# Mutating a nanobody against a DUF600 family protein

The target is a DUF600 family protein from Eubacteriales: MNLDFQDIFNELLNILPSGWENAIFMAEYTSGSYSMRCYSKESNNNYINVMKMKGISKPQVIKTYKALNDIFQKERMELVESSWYAITLKFDKNGKFSSDFDYNSHEENVLEYLEQWEQKNVL

The starting nanobody, numbered sequentially along its chain, is: QVQLQESGGGLVQPGGSLRLSCAASGSTFGIILLGWYRQAPGKQRELVAAITSDGSTEYADSVKGRFTISRDNAKNTVYLQMNSLKPEDTAVYYCTADDLRYYRTYWGQGTQVTVSS

Predicted structure:
Amino acid sequence: MNLDFQDIFNELLNILPSGWENAIFMAEYTSGSYSMRCYSKESNNNYINVMKMKGISKPQVIKTYKALNDIFQKERMELVESSWYAITLKFDKNGKFSSDFDYNSHEENVLEYLEQWEQKNVL
Amino acid sequence: QVQLQESGGGLVQPGGSLRLSCAASGSTFGIILLGWYRQAPGKQRELVAAITSDGSTEYADSVKGRFTISRDNAKNTVYLQMNSLKPEDTAVYYCTADDLRYYRTYWGQGTQVTVSS
């Protein structure tokens, strides 16, 4: 488990813009799908979703998320009865990070869940 | 939500051909990539082929020249024509769709392709 966090961070570095100072990443799983988002900010600016940044290669971000999905699904499969449904990572350029896991399924209300998550963590 | 339905897998002899299909249904607005991944026993899932809405394609080196991806945008369907099949192509093949409205990737249930004498 602990070795996968370094691999996760290395993958995320591929999509963070030059000059990033803080980042928030979240992955969420339903039956047959996942969604991921990564927010970045620098200096005193607001958080911006990396998918919405000018000059970003959206196919490259999606490929990074598929690589992260391989890491996450390996861990989720090993945690059979206690598998998590969402992970939030917060980290900065100095290497500080925190993780938070949600063990509840939100499949029936996933859009409302994601809006609440964004309000709590990003806005 | 988007639902993906694969079809066309099966057992085939080396040198044979198969055509996989995957239909995407539901809220398909915002889908920019359709693709095929495969996973052989004991291996990581790997990209086989992908196609954008504007028709740009990408292939794994191991399948170039043998496999062709195509899409029918009106039907939201992606196809994988697999020619000159080898035992190394044996895997479960998964259809994928990437939806920008919700920043979500969908995966099909997979279809087994077995290449064996």

All structures and binding effects here are computed; none has been measured.

## CDR3 and the target's helix and strand

What happens to predicted binding with D98S and T105I? It gets much weaker. In the parent, the best design so far, the binder's Asp98 forms a salt bridge with target Lys66 and rests against Ile62 on the same helix. Binder Thr105 lies against target Tyr34 and hydrogen-bonds to it, backbone to backbone. Serine cannot supply the negative charge, but the variant has no reliable pose to show which mutation matters.

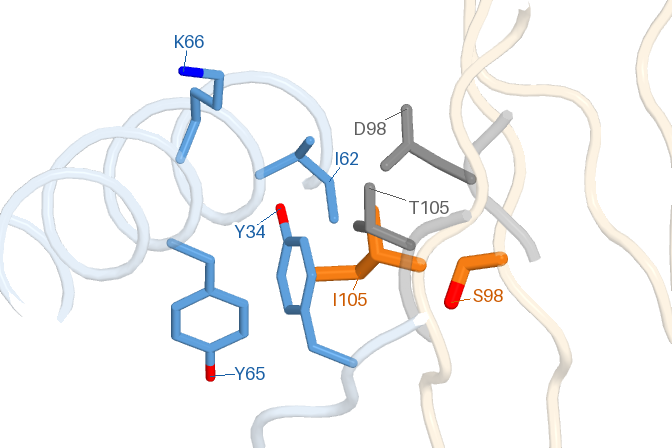
T105I and D98S near target Tyr34, Ile62 and Lys66, with old side chains gray, new ones orange and target residues blue. Each close-up shows one of several predicted models, with close polar atoms joined by dashes; the text counts only contacts that most of the models share.

How do L33P, D98S and R104M alter the modelled interaction? They greatly diminish it, leaving no dependable pose. Binder Leu33 only grazes target Ile62, but binder Arg104 forms a salt bridge with target Glu28, hydrogen-bonds to Ser33 and Ser35, and lies across that strand. Removing both the Asp98 and Arg104 charges is a plausible cause, though proline may also distort CDR1.

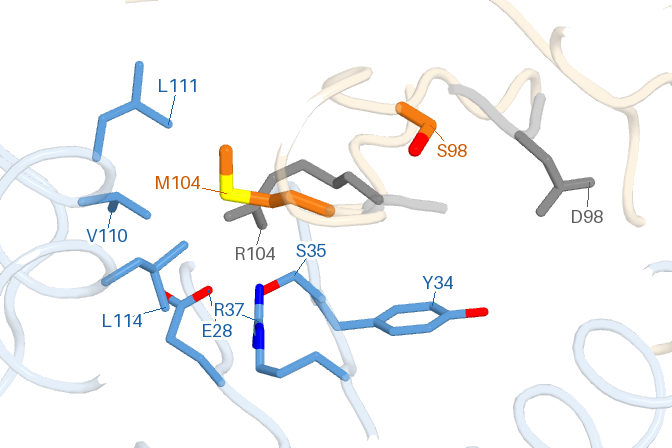
R104M and D98S, with target Glu28, Tyr34 and Ser35.

Would the nanobody bind better or worse after D98M, T105H and Y106N? Far worse, the prediction says. The binder gives up its acidic partner for target Lys66, the threonine against Tyr34 and the ring resting on Ser33. With no trustworthy pose, these losses cannot be weighed separately.

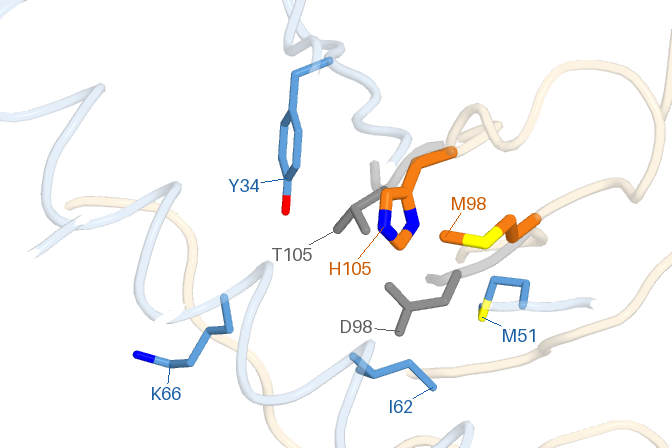
T105H and D98M near target Tyr34, Ile62 and Lys66.

Is the effect of I32V and D98M on predicted affinity positive, negative or null? Negative. Both original side chains touch target Ile62, and neither replacement holds a steady contact. The salt bridges to target Lys66 and Lys63, the latter from binder Glu58, disappear. Binder Trp107 gains contact with target Gly32 and Ser33, but that apparently cannot offset the looser hold on the helix.

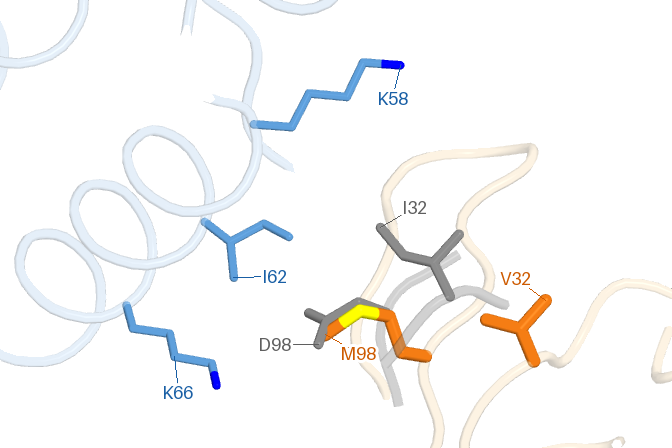
D98M and I32V beside target Lys58, Ile62 and Lys66.

Is Y103E predicted to improve on the parent? Yes, it is an improvement. Like the tyrosine, binder Glu103 makes a backbone hydrogen bond with target Met36 and leans on Met51. It also hydrogen-bonds to target Asn49, which may explain the gain. This variant becomes the parent.

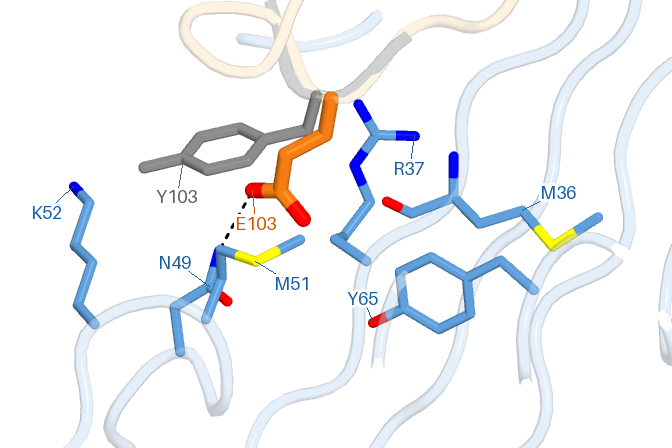
Y103E among target Met36, Asn49 and Met51.

What do L33F, T96I and L100F do to the computed strength of the complex? They weaken it. In this parent, binder Leu100 sits against target Ile62, while binder Leu33 and Thr96 brush Ile62 and Lys66 respectively. None of the larger replacements keeps a steady contact, and binder Tyr37 loses Lys66. The added bulk may fit poorly against the helix.

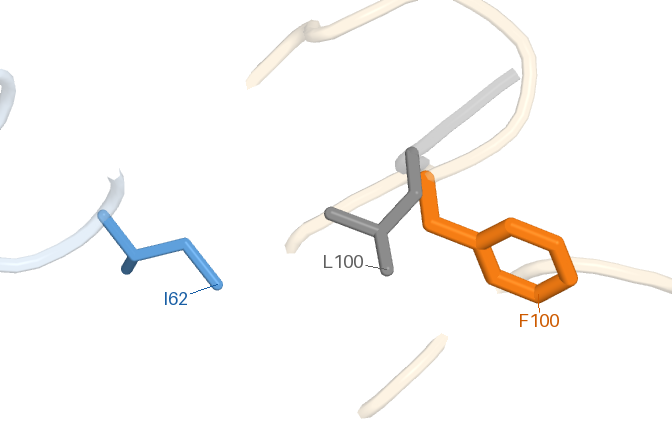
L100F beside target Ile62.

What happens to expected binding if we go with T96V, L100G and Y102K? It gets weaker. Binder Val96 grazes target Lys66 as threonine does, but Gly100 has no side chain to lay on target Ile62. Binder Lys102 gives up the tyrosine's contact with target Leu111 and merely skims the like-charged Arg37. Lost hydrophobic packing is a likely explanation.

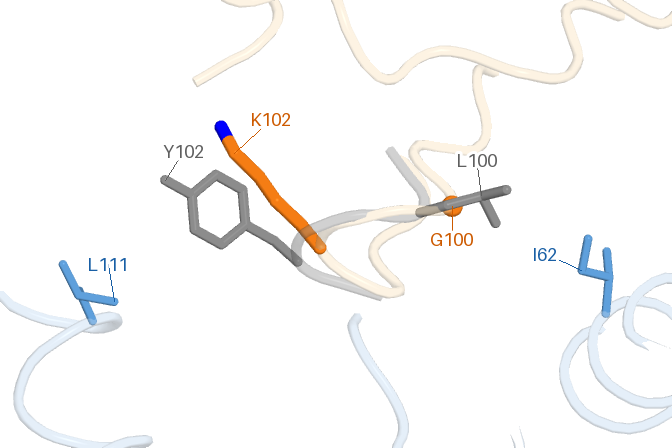
Y102K and L100G, with target Ile62 and Leu111.

## The strand around target Ser33 and Tyr34

How does R104E alter the predicted interaction? It sharply diminishes it, and no credible pose emerges. This lone mutation puts a negative charge where the binder's arginine pairs with target Glu28. Attraction probably turns to repulsion, and the shorter side chain may also miss target Ser33 and Ser35.

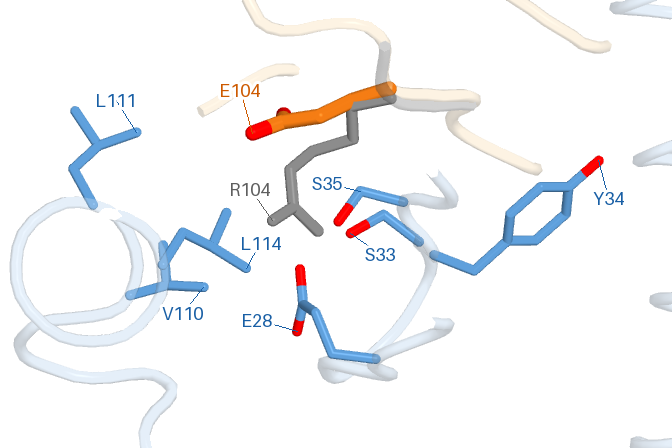
R104E laid onto the parent's pose, with target Glu28, Ser33 and Ser35.

Should binding be better or worse after T96Y, D98N and T105E? Much worse, according to the prediction. Asparagine keeps the shape of binder Asp98 without its charge for target Lys66. The other mutations add a large ring near that lysine and a charge beside target Tyr34. The pose is too uncertain to single out a cause.

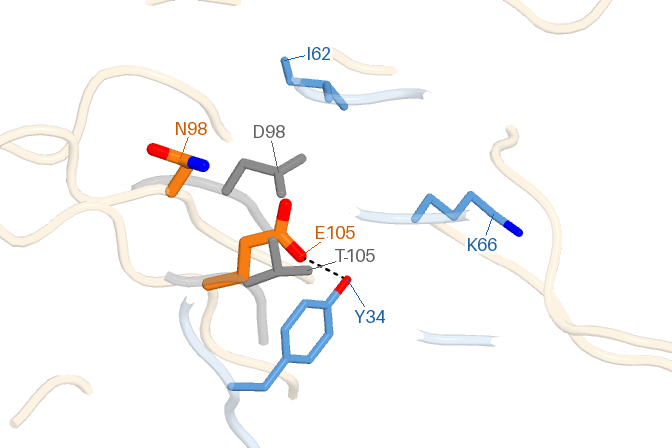
T105E and D98N near target Tyr34, Ile62 and Lys66.

Is the computed effect of R104Y on affinity positive, negative or null? Strongly negative, with no reliable pose. Tyrosine offers a broad surface and a hydroxyl, but cannot form a salt bridge with target Glu28. Avoiding repulsion therefore seems insufficient at binder position 104.

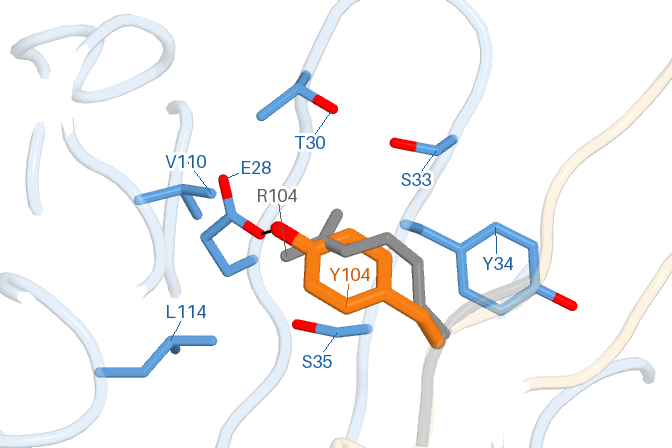
R104Y with target Glu28, Ser33, Tyr34 and Ser35.

Is the variant with G30S, E103Y and T105V predicted to beat the parent? Yes, and it becomes the new parent. The restored binder Tyr103 gives up the bond to target Asn49 but keeps the Met36 backbone bond and now touches Met51, Ile62 and Tyr65. Binder Val105 retains the contacts with target Tyr34, replacing a hydroxyl with a methyl that may suit the ring better. Binder Trp107 settles onto target Gly32 and Ser33, while Ser30 makes no steady contact.

Since Tyr103 alone scores below glutamate in the starting background, G30S, T105V or both probably contribute.

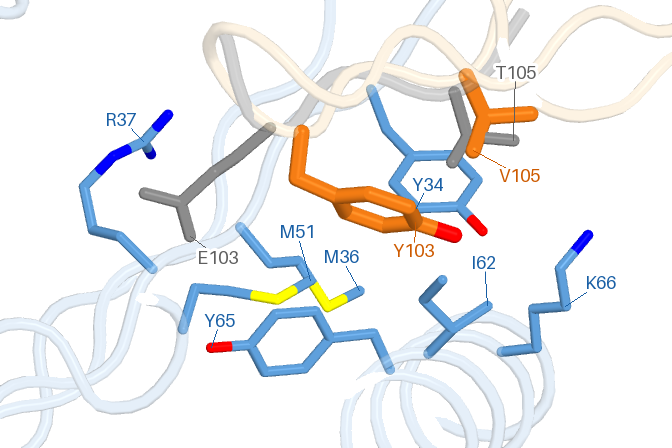
E103Y and T105V with target Tyr34, Met36, Met51, Ile62 and Tyr65.

## CDR1, CDR2 and the helix face

What do L33W and D98G do to the modelled strength of the complex? They weaken it greatly. Binder Leu33 brushes target Lys66 in this parent and Asp98 forms the salt bridge to it; neither replacement steadily touches the target. Losing that charge pair is again a suspect, although a bulky tryptophan or a more flexible CDR3 could contribute.

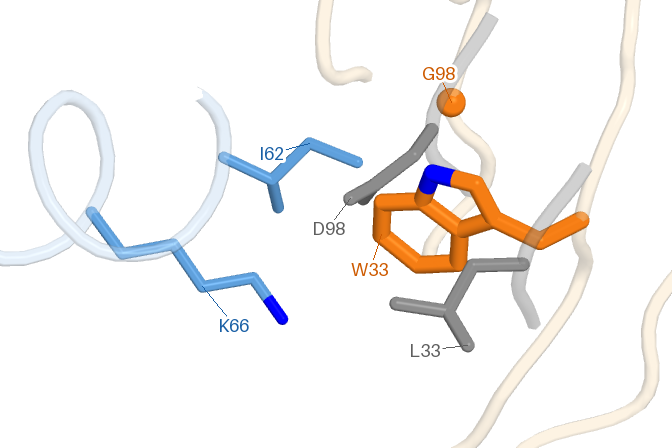
D98G and L33W near target Ile62 and Lys66.

What happens to predicted binding with R104H and Y106L? It falls steeply, and no dependable pose remains. Histidine is shorter than the binder's arginine and mostly neutral, so it is a poor partner for target Glu28. Leucine also removes the ring on target Ser33, so the two effects cannot be separated.

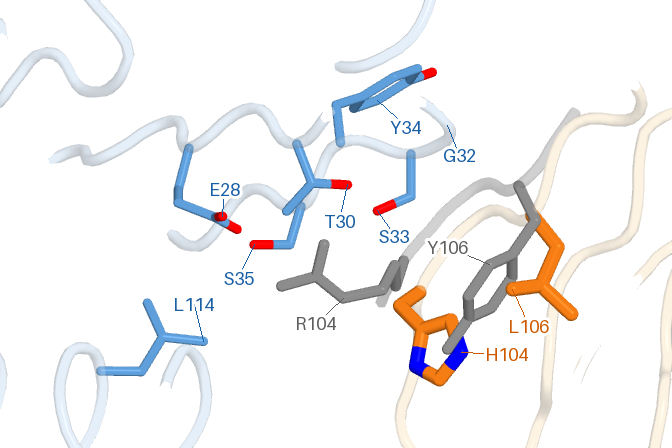
R104H and Y106L laid onto the parent's pose, with target Glu28, Ser33 and Ser35.

How do F29S and S53T alter the computed interaction? They enhance it, and both are carried forward. Neither binder position, in CDR1 and CDR2 respectively, steadily touches the target before or after. The contacts do not explain this gain.

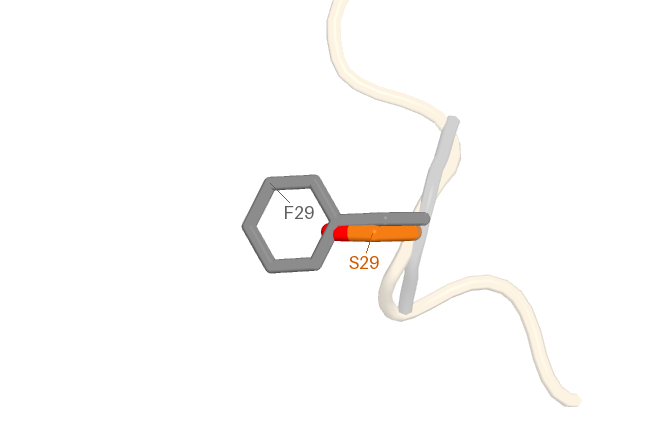
F29S, with no target residue close enough to be drawn.

## CDR3 along the target strand

Would this parent bind better or worse after R104Y? Far worse, by prediction. This time there is a pose to inspect: binder Tyr104 rests on target Ser35 and Leu114, but the Glu28 salt bridge and the serine hydrogen bonds are gone. Binder Tyr102 also leaves target Leu111. New contacts from binder Trp107 to target Ser31 apparently cannot compensate.

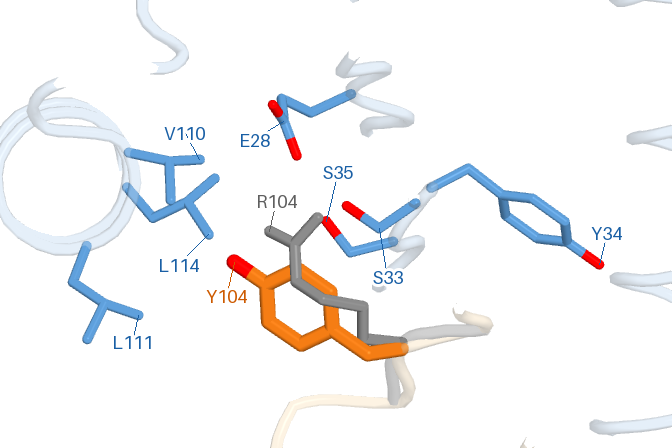
R104Y with target Glu28, Ser35, Leu111 and Leu114.

Is the predicted effect of R104Q on affinity positive, negative or null? Heavily negative. Glutamine can donate hydrogen bonds, yet binder Gln104 only lies against target Ser35, losing the links to Glu28 and both serines' hydrogen bonds. The site seems to need arginine's combination of reach, charge and donors.

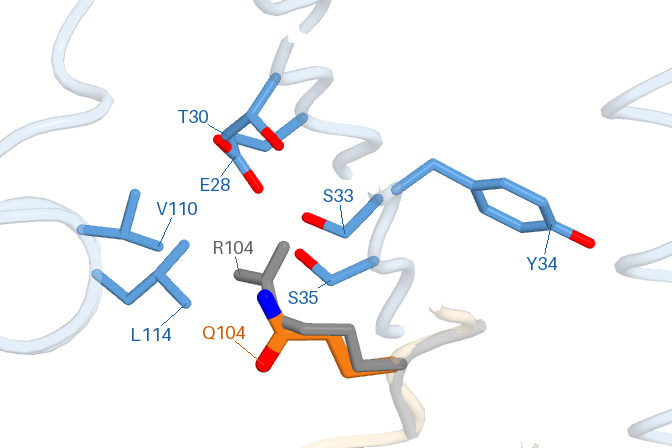
R104Q beside target Glu28, Ser33 and Ser35.

Are V105T and Y106V predicted to improve on the parent? No, they are a large step backward. Binder Thr105 keeps the contacts with target Tyr34, and Val106 still touches Ser33. Elsewhere, binder Tyr103 loses target Ile62 and Tyr65, Trp107 no longer rests on Gly32, and CDR1 gains contact with Lys58 and Ile62. This suggests a less favorable seating, which neither mutation can be blamed for alone.

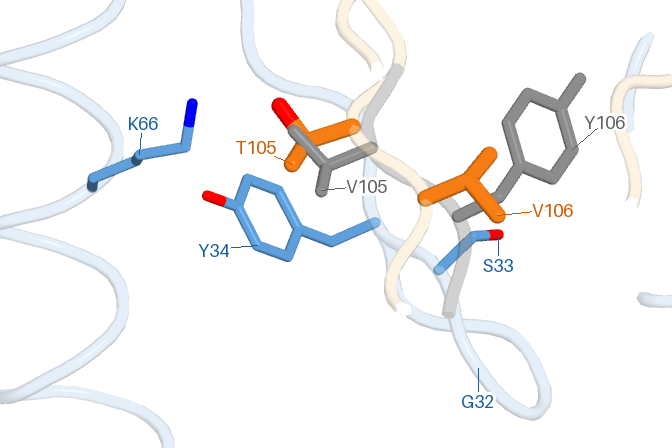
V105T and Y106V with target Gly32, Ser33 and Tyr34.

## The whole interface

The best design carries F29S, G30S, S53T and T105V. It has a confidently modelled interface and is predicted to bind far better than the starting nanobody.

Its sequence is: QVQLQESGGGLVQPGGSLRLSCAASGSTSSIILLGWYRQAPGKQRELVAAITTDGSTEYADSVKGRFTISRDNAKNTVYLQMNSLKPEDTAVYYCTADDLRYYRVYWGQGTQVTVSS

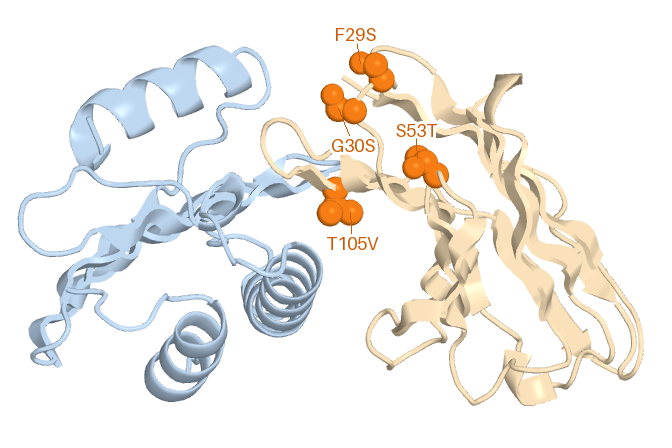
The final complex, with the target pale blue, the binder pale orange and side chains that differ from the start as orange spheres.

The predictions favor a CDR3 that runs along the target's strand, with backbone hydrogen bonds from binder residues 103 and 105, and the following framework Trp107, to target Met36, Tyr34 and Gly32. The clearest side-chain preference is binder Arg104, facing target Glu28, Ser33 and Ser35. Binder Asp98 opposite target Lys66 also appears important, although it is never mutated alone.

Around these charges, the favored binder has hydrophobic Leu100 on target Met51, Tyr102 on Leu111, compact Val105 on Tyr34 and Tyr106 on Ser33. Binder position 103 accepts either glutamate reaching target Asn49 or tyrosine spanning Met51, Ile62 and Tyr65. The predictions argue against replacing Arg104 or neutralizing Asp98 and, more tentatively, against adding bulk at binder positions 33, 96 and 100 or removing the rings at 102 and 106.